# Binder mutations against a Saccharopolyspora Asp23/Gls24 protein

The target is an Asp23/Gls24 family envelope stress response protein from Saccharopolyspora.

Target sequence: MTAAATKPEESASDEALEERGDLHINRSVLRKIAEHAADVDPGSARSGRKHAAGAEISGPDDALRVRLTVALRYPNPVRDTVASMRERVEAELSRIAGCTVRSIDVTVSGLVPPAAAPRVE

Starting minibinder sequence: QYNLELYEHLSVPAQILVLIGEKETEKGEKATMEELLDILRDVIKFNFNKDEPGAADLAISFHNEFAEQLSKRYGISEKEFKRRGKRMIRKIFQ

Here is the predicted structure of the unmutated complex.
Amino acid sequence: MTAAATKPEESASDEALEERGDLHINRSVLRKIAEHAADVDPGSARSGRKHAAGAEISGPDDALRVRLTVALRYPNPVRDTVASMRERVEAELSRIAGCTVRSIDVTVSGLVPPAAAPRVE
Amino acid sequence: QYNLELYEHLSVPAQILVLIGEKETEKGEKATMEELLDILRDVIKFNFNKDEPGAADLAISFHNEFAEQLSKRYGISEKEFKRRGKRMIRKIFQ
């Protein structure tokens, strides 16, 4: 595998990377990364299609501006949950897309109590 | 499979490009669609958590972005690349 081909091949891989250009990730996918990152936070009230996070992405890839709208579980500490979501969204945009976040504005759209609303069936 | 821990500090697009470069350097010629799919499979399996709801749909969205770009660069069918990748990803996430 890589045992016979080490640093010189990695150097050639870097050169080939430059010649192939970059792979780009569209704004619609960046939005999905942000929404998914918020939705999987334990403080998120997301349940099925209800209370899904919404994200708007703007700015350059090295200074993204994110507007995040979330519904949170109640009575969890709101400030702590928002901080957790901010960190998670920033980390996932960086890890998955290679983007740097300049700011994340979080709007809490609602607080959802533990006695979940009945389903329509 | 085994080299992704060495590249975990790189973004997903960068991991893909580095692994393609390593494959092509090793074999001395351009990667085939099968080899590109194998690399994407390993990268997606490493970077996406199958236990998170919606992870498969996110991974498919990523694959489609790369399929569009790589198919042009490699002269392979975008439609076929997307079709095979979607099937591949669904198998990963079952």

All structures and binding effects described here are computed predictions, and none has been measured.

## 1. L10K

If the L10K mutant were built, would it be expected to beat the starting design at binding the target?

Yes, and the predicted margin is wide. The binder's L10 sits in a loop and only grazes target R95. Lysine instead forms a hydrogen bond with target S13 and a salt bridge with D14, so its reach and positive charge probably suit this polar patch. L10K is carried forward, and this mutant becomes the baseline, the best design so far.

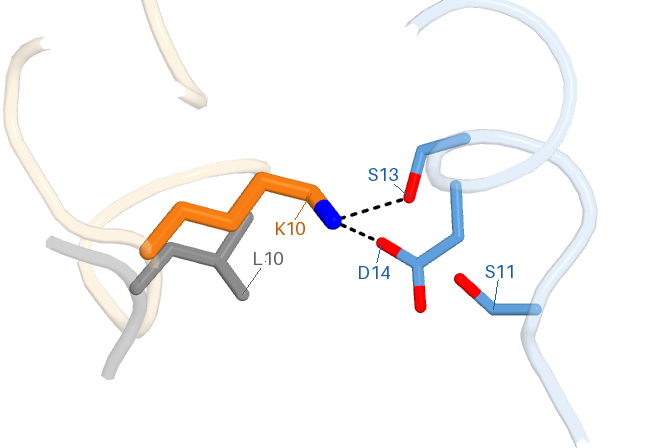
L10K beside target S11, S13 and D14, with the old side chain in gray, the new one in orange and target residues in blue. In every panel, a dashed line is a polar contact in that particular model; the text counts only contacts that most of the models share.

## 2. Q69V

What is the likely effect of Q69V?

A large loss in binding is predicted. On binder helix 3, Q69 rests against target L23 and H24 and hydrogen-bonds to the H24 backbone. Valine keeps only the L23 contact, and the binder shifts on the target. The position appears to need glutamine's length and polar tip.

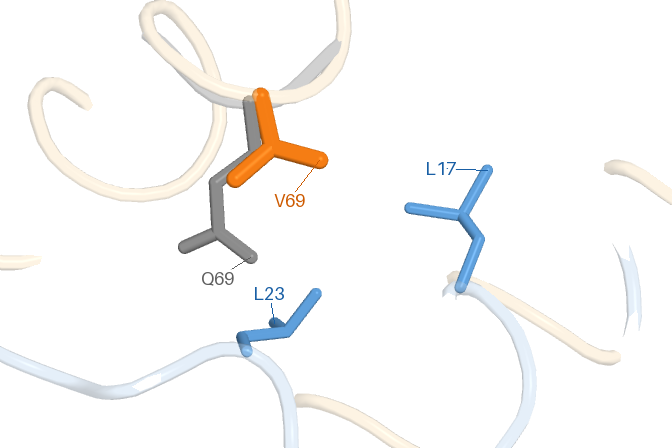
Q69V with target L17 and L23, the old binder overlaid on the new pose.

## 3. I20D, G54L and E65S

Do I20D, G54L and E65S together increase binding, decrease it or leave it unchanged?

Predicted binding decreases sharply. On binder helix 1, I20D gives up a faint contact with target R20. The new loop residue L54 brushes target R46, where glycine brushed H36. On helix 3, E65S loses its hydrogen bonds and packing with target N26. The binder also shifts, and this mutant alone cannot show which mutation is responsible.

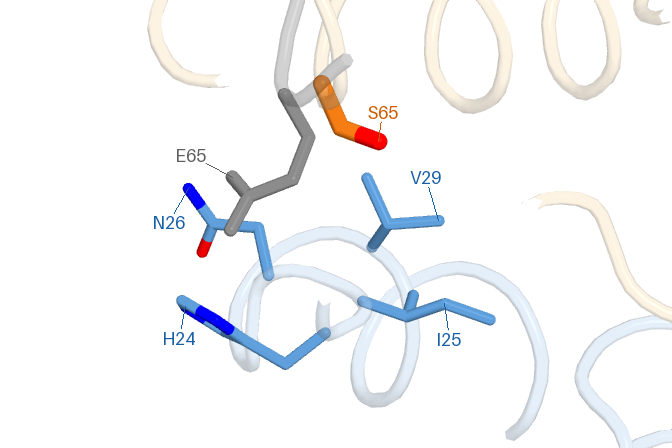
E65S from the triple mutant, with target H24, I25, N26 and V29.

## 4. S11A

How does binding fare with S11A?

It is predicted to be essentially unchanged. The binder's loop residue S11 lies against target A97, while alanine makes only glancing contacts from target S94 to G98. The serine hydroxyl seems to contribute little. With nothing gained, the baseline keeps S11.

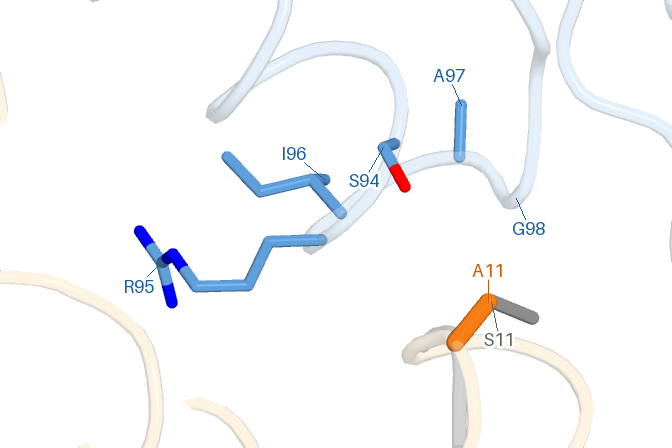
S11A alongside target S94, R95, I96, A97 and G98.

## 5. T25Q

What does T25Q do to binding?

Nothing notable, as modelled binding holds steady. T25, on binder helix 1, scarcely reaches target R20, and glutamine finds no lasting partner. The position is probably too peripheral for this exchange to matter, and threonine stays.

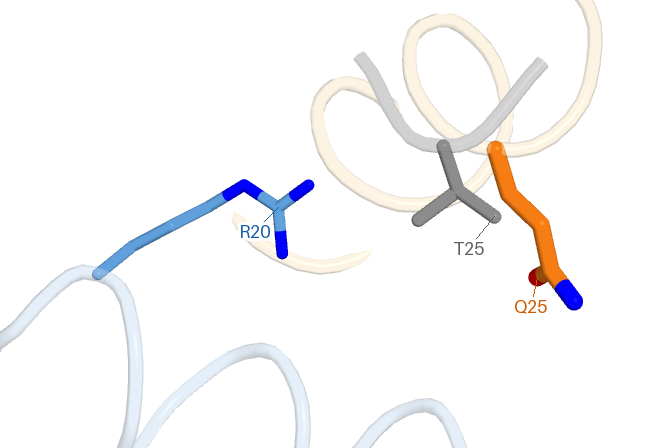
T25Q shown with target R20.

## 6. K10N

Assuming the K10N mutant were made, would it beat the baseline?

Probably not, as it is expected to fall short. The binder loses its hydrogen bond to target S13 and its salt bridge to D14, leaving asparagine with a faint touch on target R95. Polarity alone therefore seems insufficient here. Like the original leucine, asparagine lacks lysine's length and charge.

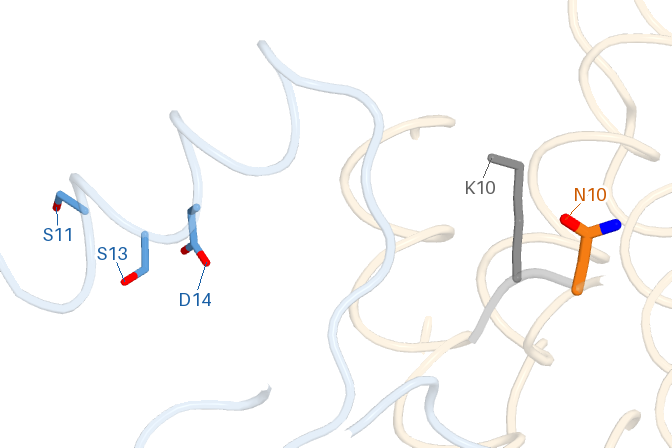
K10N shown with target S11, S13 and D14.

## 7. G21A

What effect is G21A likely to have?

It is expected to cost binding. G21, on binder helix 1, hardly meets target R20, whereas alanine presses against it. Elsewhere, binder E65 gains contact with target V29, but binder S11 and F62 lose touch with target A97 and I33, respectively. Even a methyl group may be enough here to disturb how the binder sits.

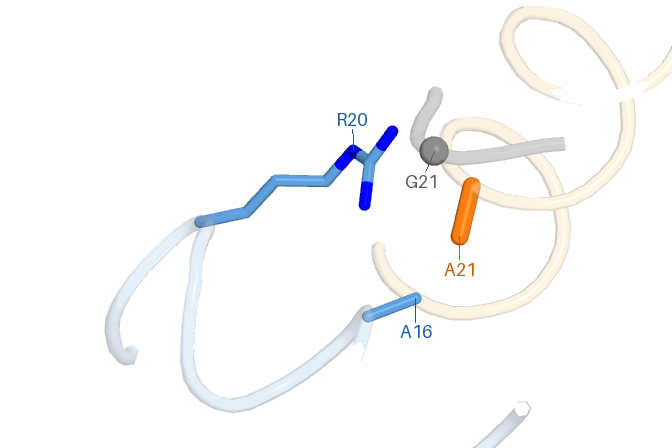
G21A next to target A16 and R20.

## 8. A55L

Is binding increased, decreased or unchanged by A55L?

It is decreased in the prediction. On binder helix 3, A55 only skims target H36. Leucine packs against that histidine, but the binder's L58 loses its own contact with it. The larger side chain may displace a useful neighbour.

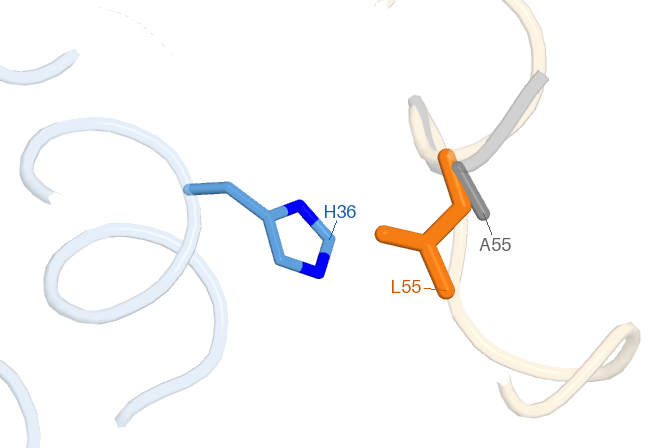
A55L next to target H36.

## 9. E65S

What is the binding outcome of E65S alone?

Computed binding is about the same. Binder E65 packs against target N26 and hydrogen-bonds to its side chain and backbone, while serine only brushes target H24, I25, N26 and V29. Those bonds appear dispensable, perhaps because water can readily replace them. The loss in mutant 3 thus probably involves I20D, G54L or the combination. The baseline is retained.

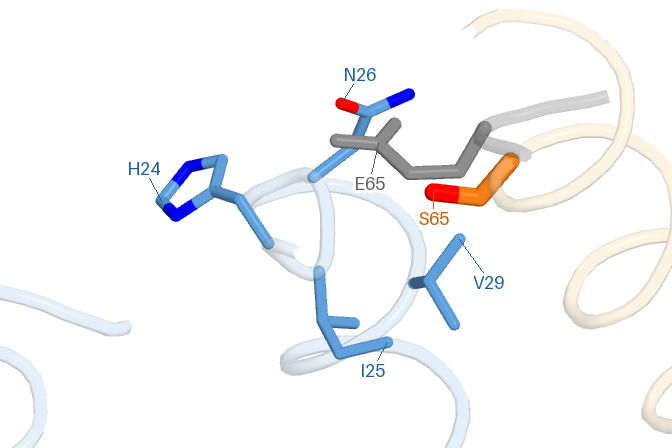
E65S alone, with target H24, I25, N26 and V29.

## 10. K10L, G21A and E65S

What do K10L, G21A and E65S together do to binding?

They are predicted to weaken it greatly. Restoring leucine at binder position 10 removes the bonds to target S13 and D14, and A21 again presses on target R20. This time S65 keeps a hydrogen bond to target N26. The single mutants suggest that K10L accounts for much of the loss, with G21A adding to it.

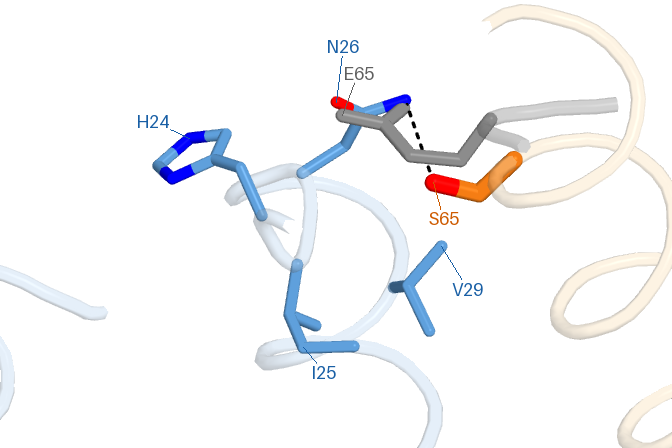
E65S from this combination, with target H24, I25, N26 and V29.

## 11. L17W

Is an L17W mutant predicted to bind better than the baseline?

No, it is expected to bind less well. The binder's L17, on helix 1, fits against the target's L17, D22 and L23. Tryptophan contacts target G21 and D22 instead, the pose shifts, and binder P13 loses contact with target I25. The ring is plausibly too bulky for the space beside target L23.

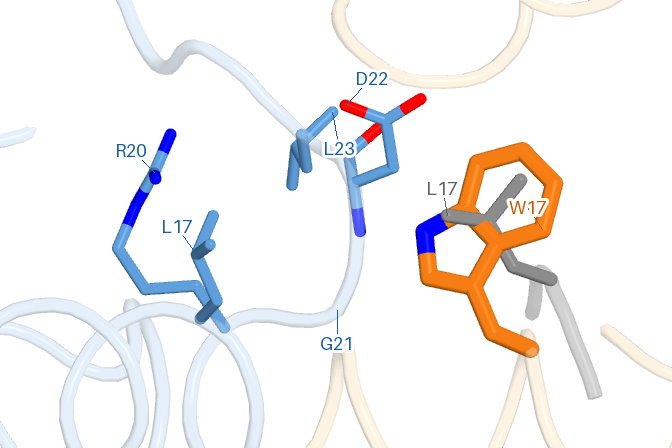
Binder L17W among target L17, R20, G21, D22 and L23.

## 12. L58N

What is the probable effect of L58N?

A severe loss of binding is predicted. L58, on binder helix 3, nestles against K32, I33 and H36 of a target helix. The mutant cannot be placed reliably on the target, so its contacts are unknown. A reasonable inference is that a polar amide cannot replace leucine's hydrophobic packing here.

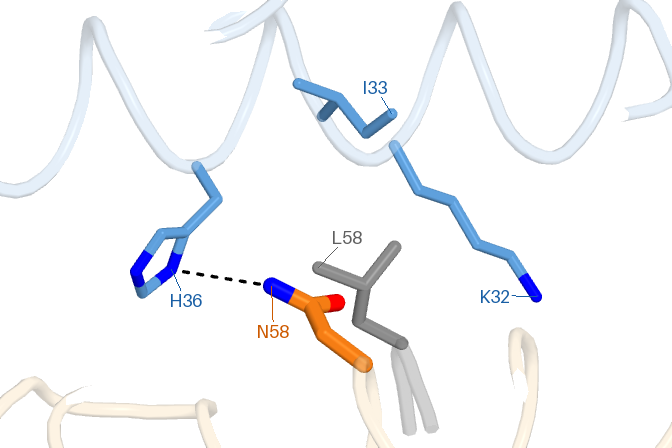
L58N shown with target K32, I33 and H36.

## 13. F62L

Does F62L raise binding, lower it or leave it as it is?

It raises predicted binding. On binder helix 3, F62 contacts the hydrophobic target residues I25, V29, I33 and I96, and leucine keeps all but I33. Binder E65 gains contact with target V29. Target H36 gains a hydrogen bond from the backbone of binder P53, while its hydrogen bond with binder E52 gives way to packing. The smaller side chain may let the surrounding surfaces settle together. F62L joins L10K in the baseline.

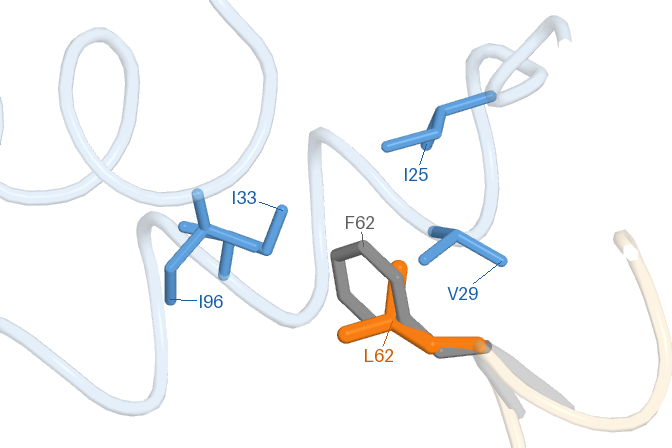
F62L among target I25, V29, I33 and I96.

## 14. N47W

How does binding turn out with N47W?

It is heavily impaired in the prediction. N47, on binder helix 2, uses its backbone to hydrogen-bond with target R95. Tryptophan lies against R95, but that bond is gone. Its bulk may disrupt the bonding geometry, although this local change does not fully explain so large a loss.

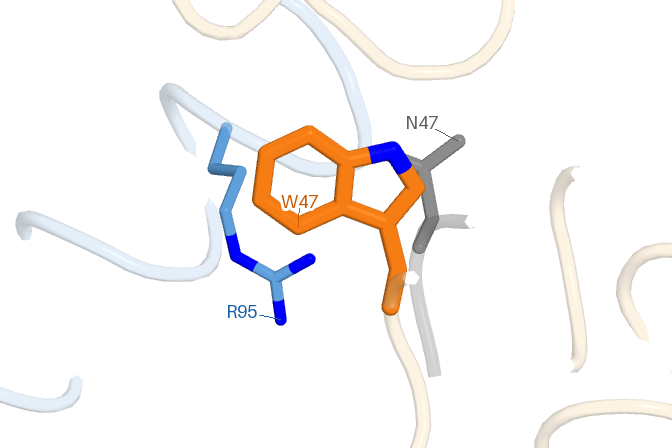
N47W next to target R95.

## 15. P53E, A55V and E65I

What does combining P53E, A55V and E65I do to binding?

It strengthens modelled binding. In the binder's loop, P53 has a backbone hydrogen bond to target H36. E53 instead engages target R46 through a salt bridge, packing and its own backbone, and also hydrogen-bonds to the backbone of target G48. Binder E52 regains its hydrogen bond to target H36, which V55, like alanine, only grazes.

On helix 3, E65I trades the bonds to target N26 for hydrophobic packing against I25, keeping contact with V29. Both the charge pair and the nonpolar contact could help, but neither is tested alone. All three mutations enter the baseline.

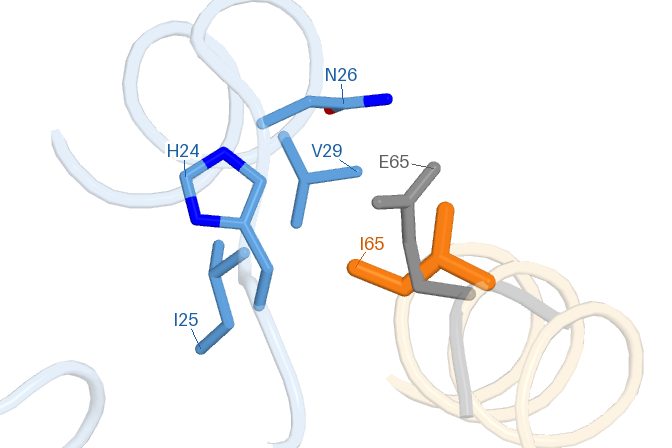
E65I from the triple mutant, with target H24, I25, N26 and V29.

## 16. S61H

If S61H were built, would it outdo the baseline at binding?

Probably not, as the two are expected to be even. On binder helix 3, S61 hydrogen-bonds to target K32, whereas histidine leans against it. Either the interactions are of similar value or neither matters much. Serine stays.

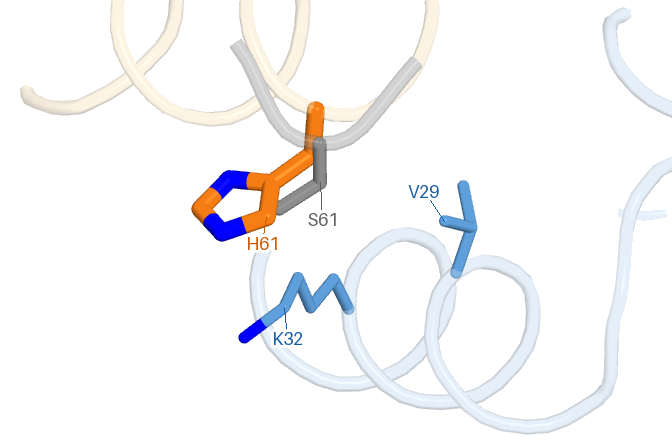
S61H beside target V29 and K32.

## 17. L17I

What is the likely result of L17I?

No real change in binding is expected. In the current baseline, binder L17 contacts target D22 and L23. Isoleucine keeps both and adds target L17, while binder Q69 loses its packing against target H24. The site seems to accept either of these aliphatic side chains more readily than tryptophan. The mutation is not kept.

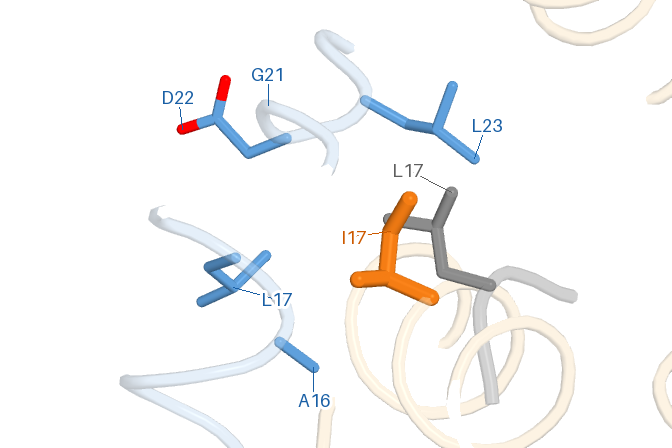
Binder L17I among target A16, L17, G21, D22 and L23.

## What does this target want from a binder?

The best design overall is mutant 15, which carries L10K, P53E, A55V, F62L and E65I. It is predicted to bind far better than the start, and its interface is modelled with confidence.

Final sequence: QYNLELYEHKSVPAQILVLIGEKETEKGEKATMEELLDILRDVIKFNFNKDEEGVADLAISLHNIFAEQLSKRYGISEKEFKRRGKRMIRKIFQ

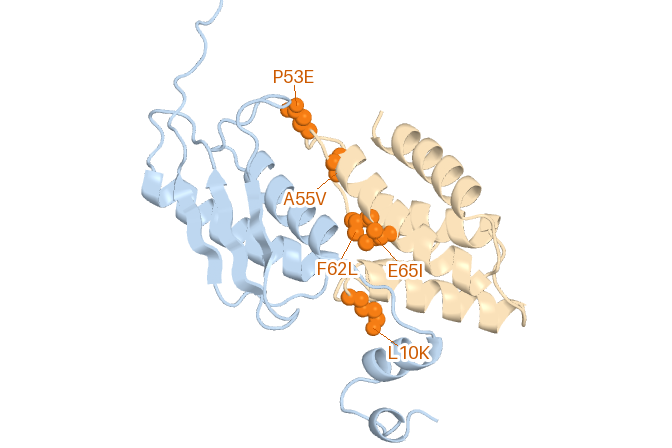
The whole final complex, with the target in pale blue, the binder in pale orange and side chains that differ from the start as orange spheres.

The predictions favor a hydrophobic centre covering target L23, I25, V29, I33 and I96. On the binder, that means leucine at 58, leucine over phenylalanine at 62, and leucine or isoleucine at 17. Binder V12, P13, I16, F48, F66 and L70 also line this surface, although none is varied here.

Around that centre, the predictions favor well-placed polar contacts: binder K10 with target S13 and D14, binder Q69 with the target H24 backbone, and the binder N47 backbone with target R95. Glutamate at 53, facing target R46, and isoleucine at 65 are favored as part of a set with V55. Binder positions 11, 25 and 61 tolerate the substitutions tried.

The predictions argue against removing the binder's charge at 10, shortening Q69 to valine or putting a polar residue at 58. They also disfavor added bulk in the form of tryptophan at 17 or 47, leucine at 55 and even alanine at 21. Each of these larger residues makes new contact with the target, yet existing interactions are lost and predicted binding falls.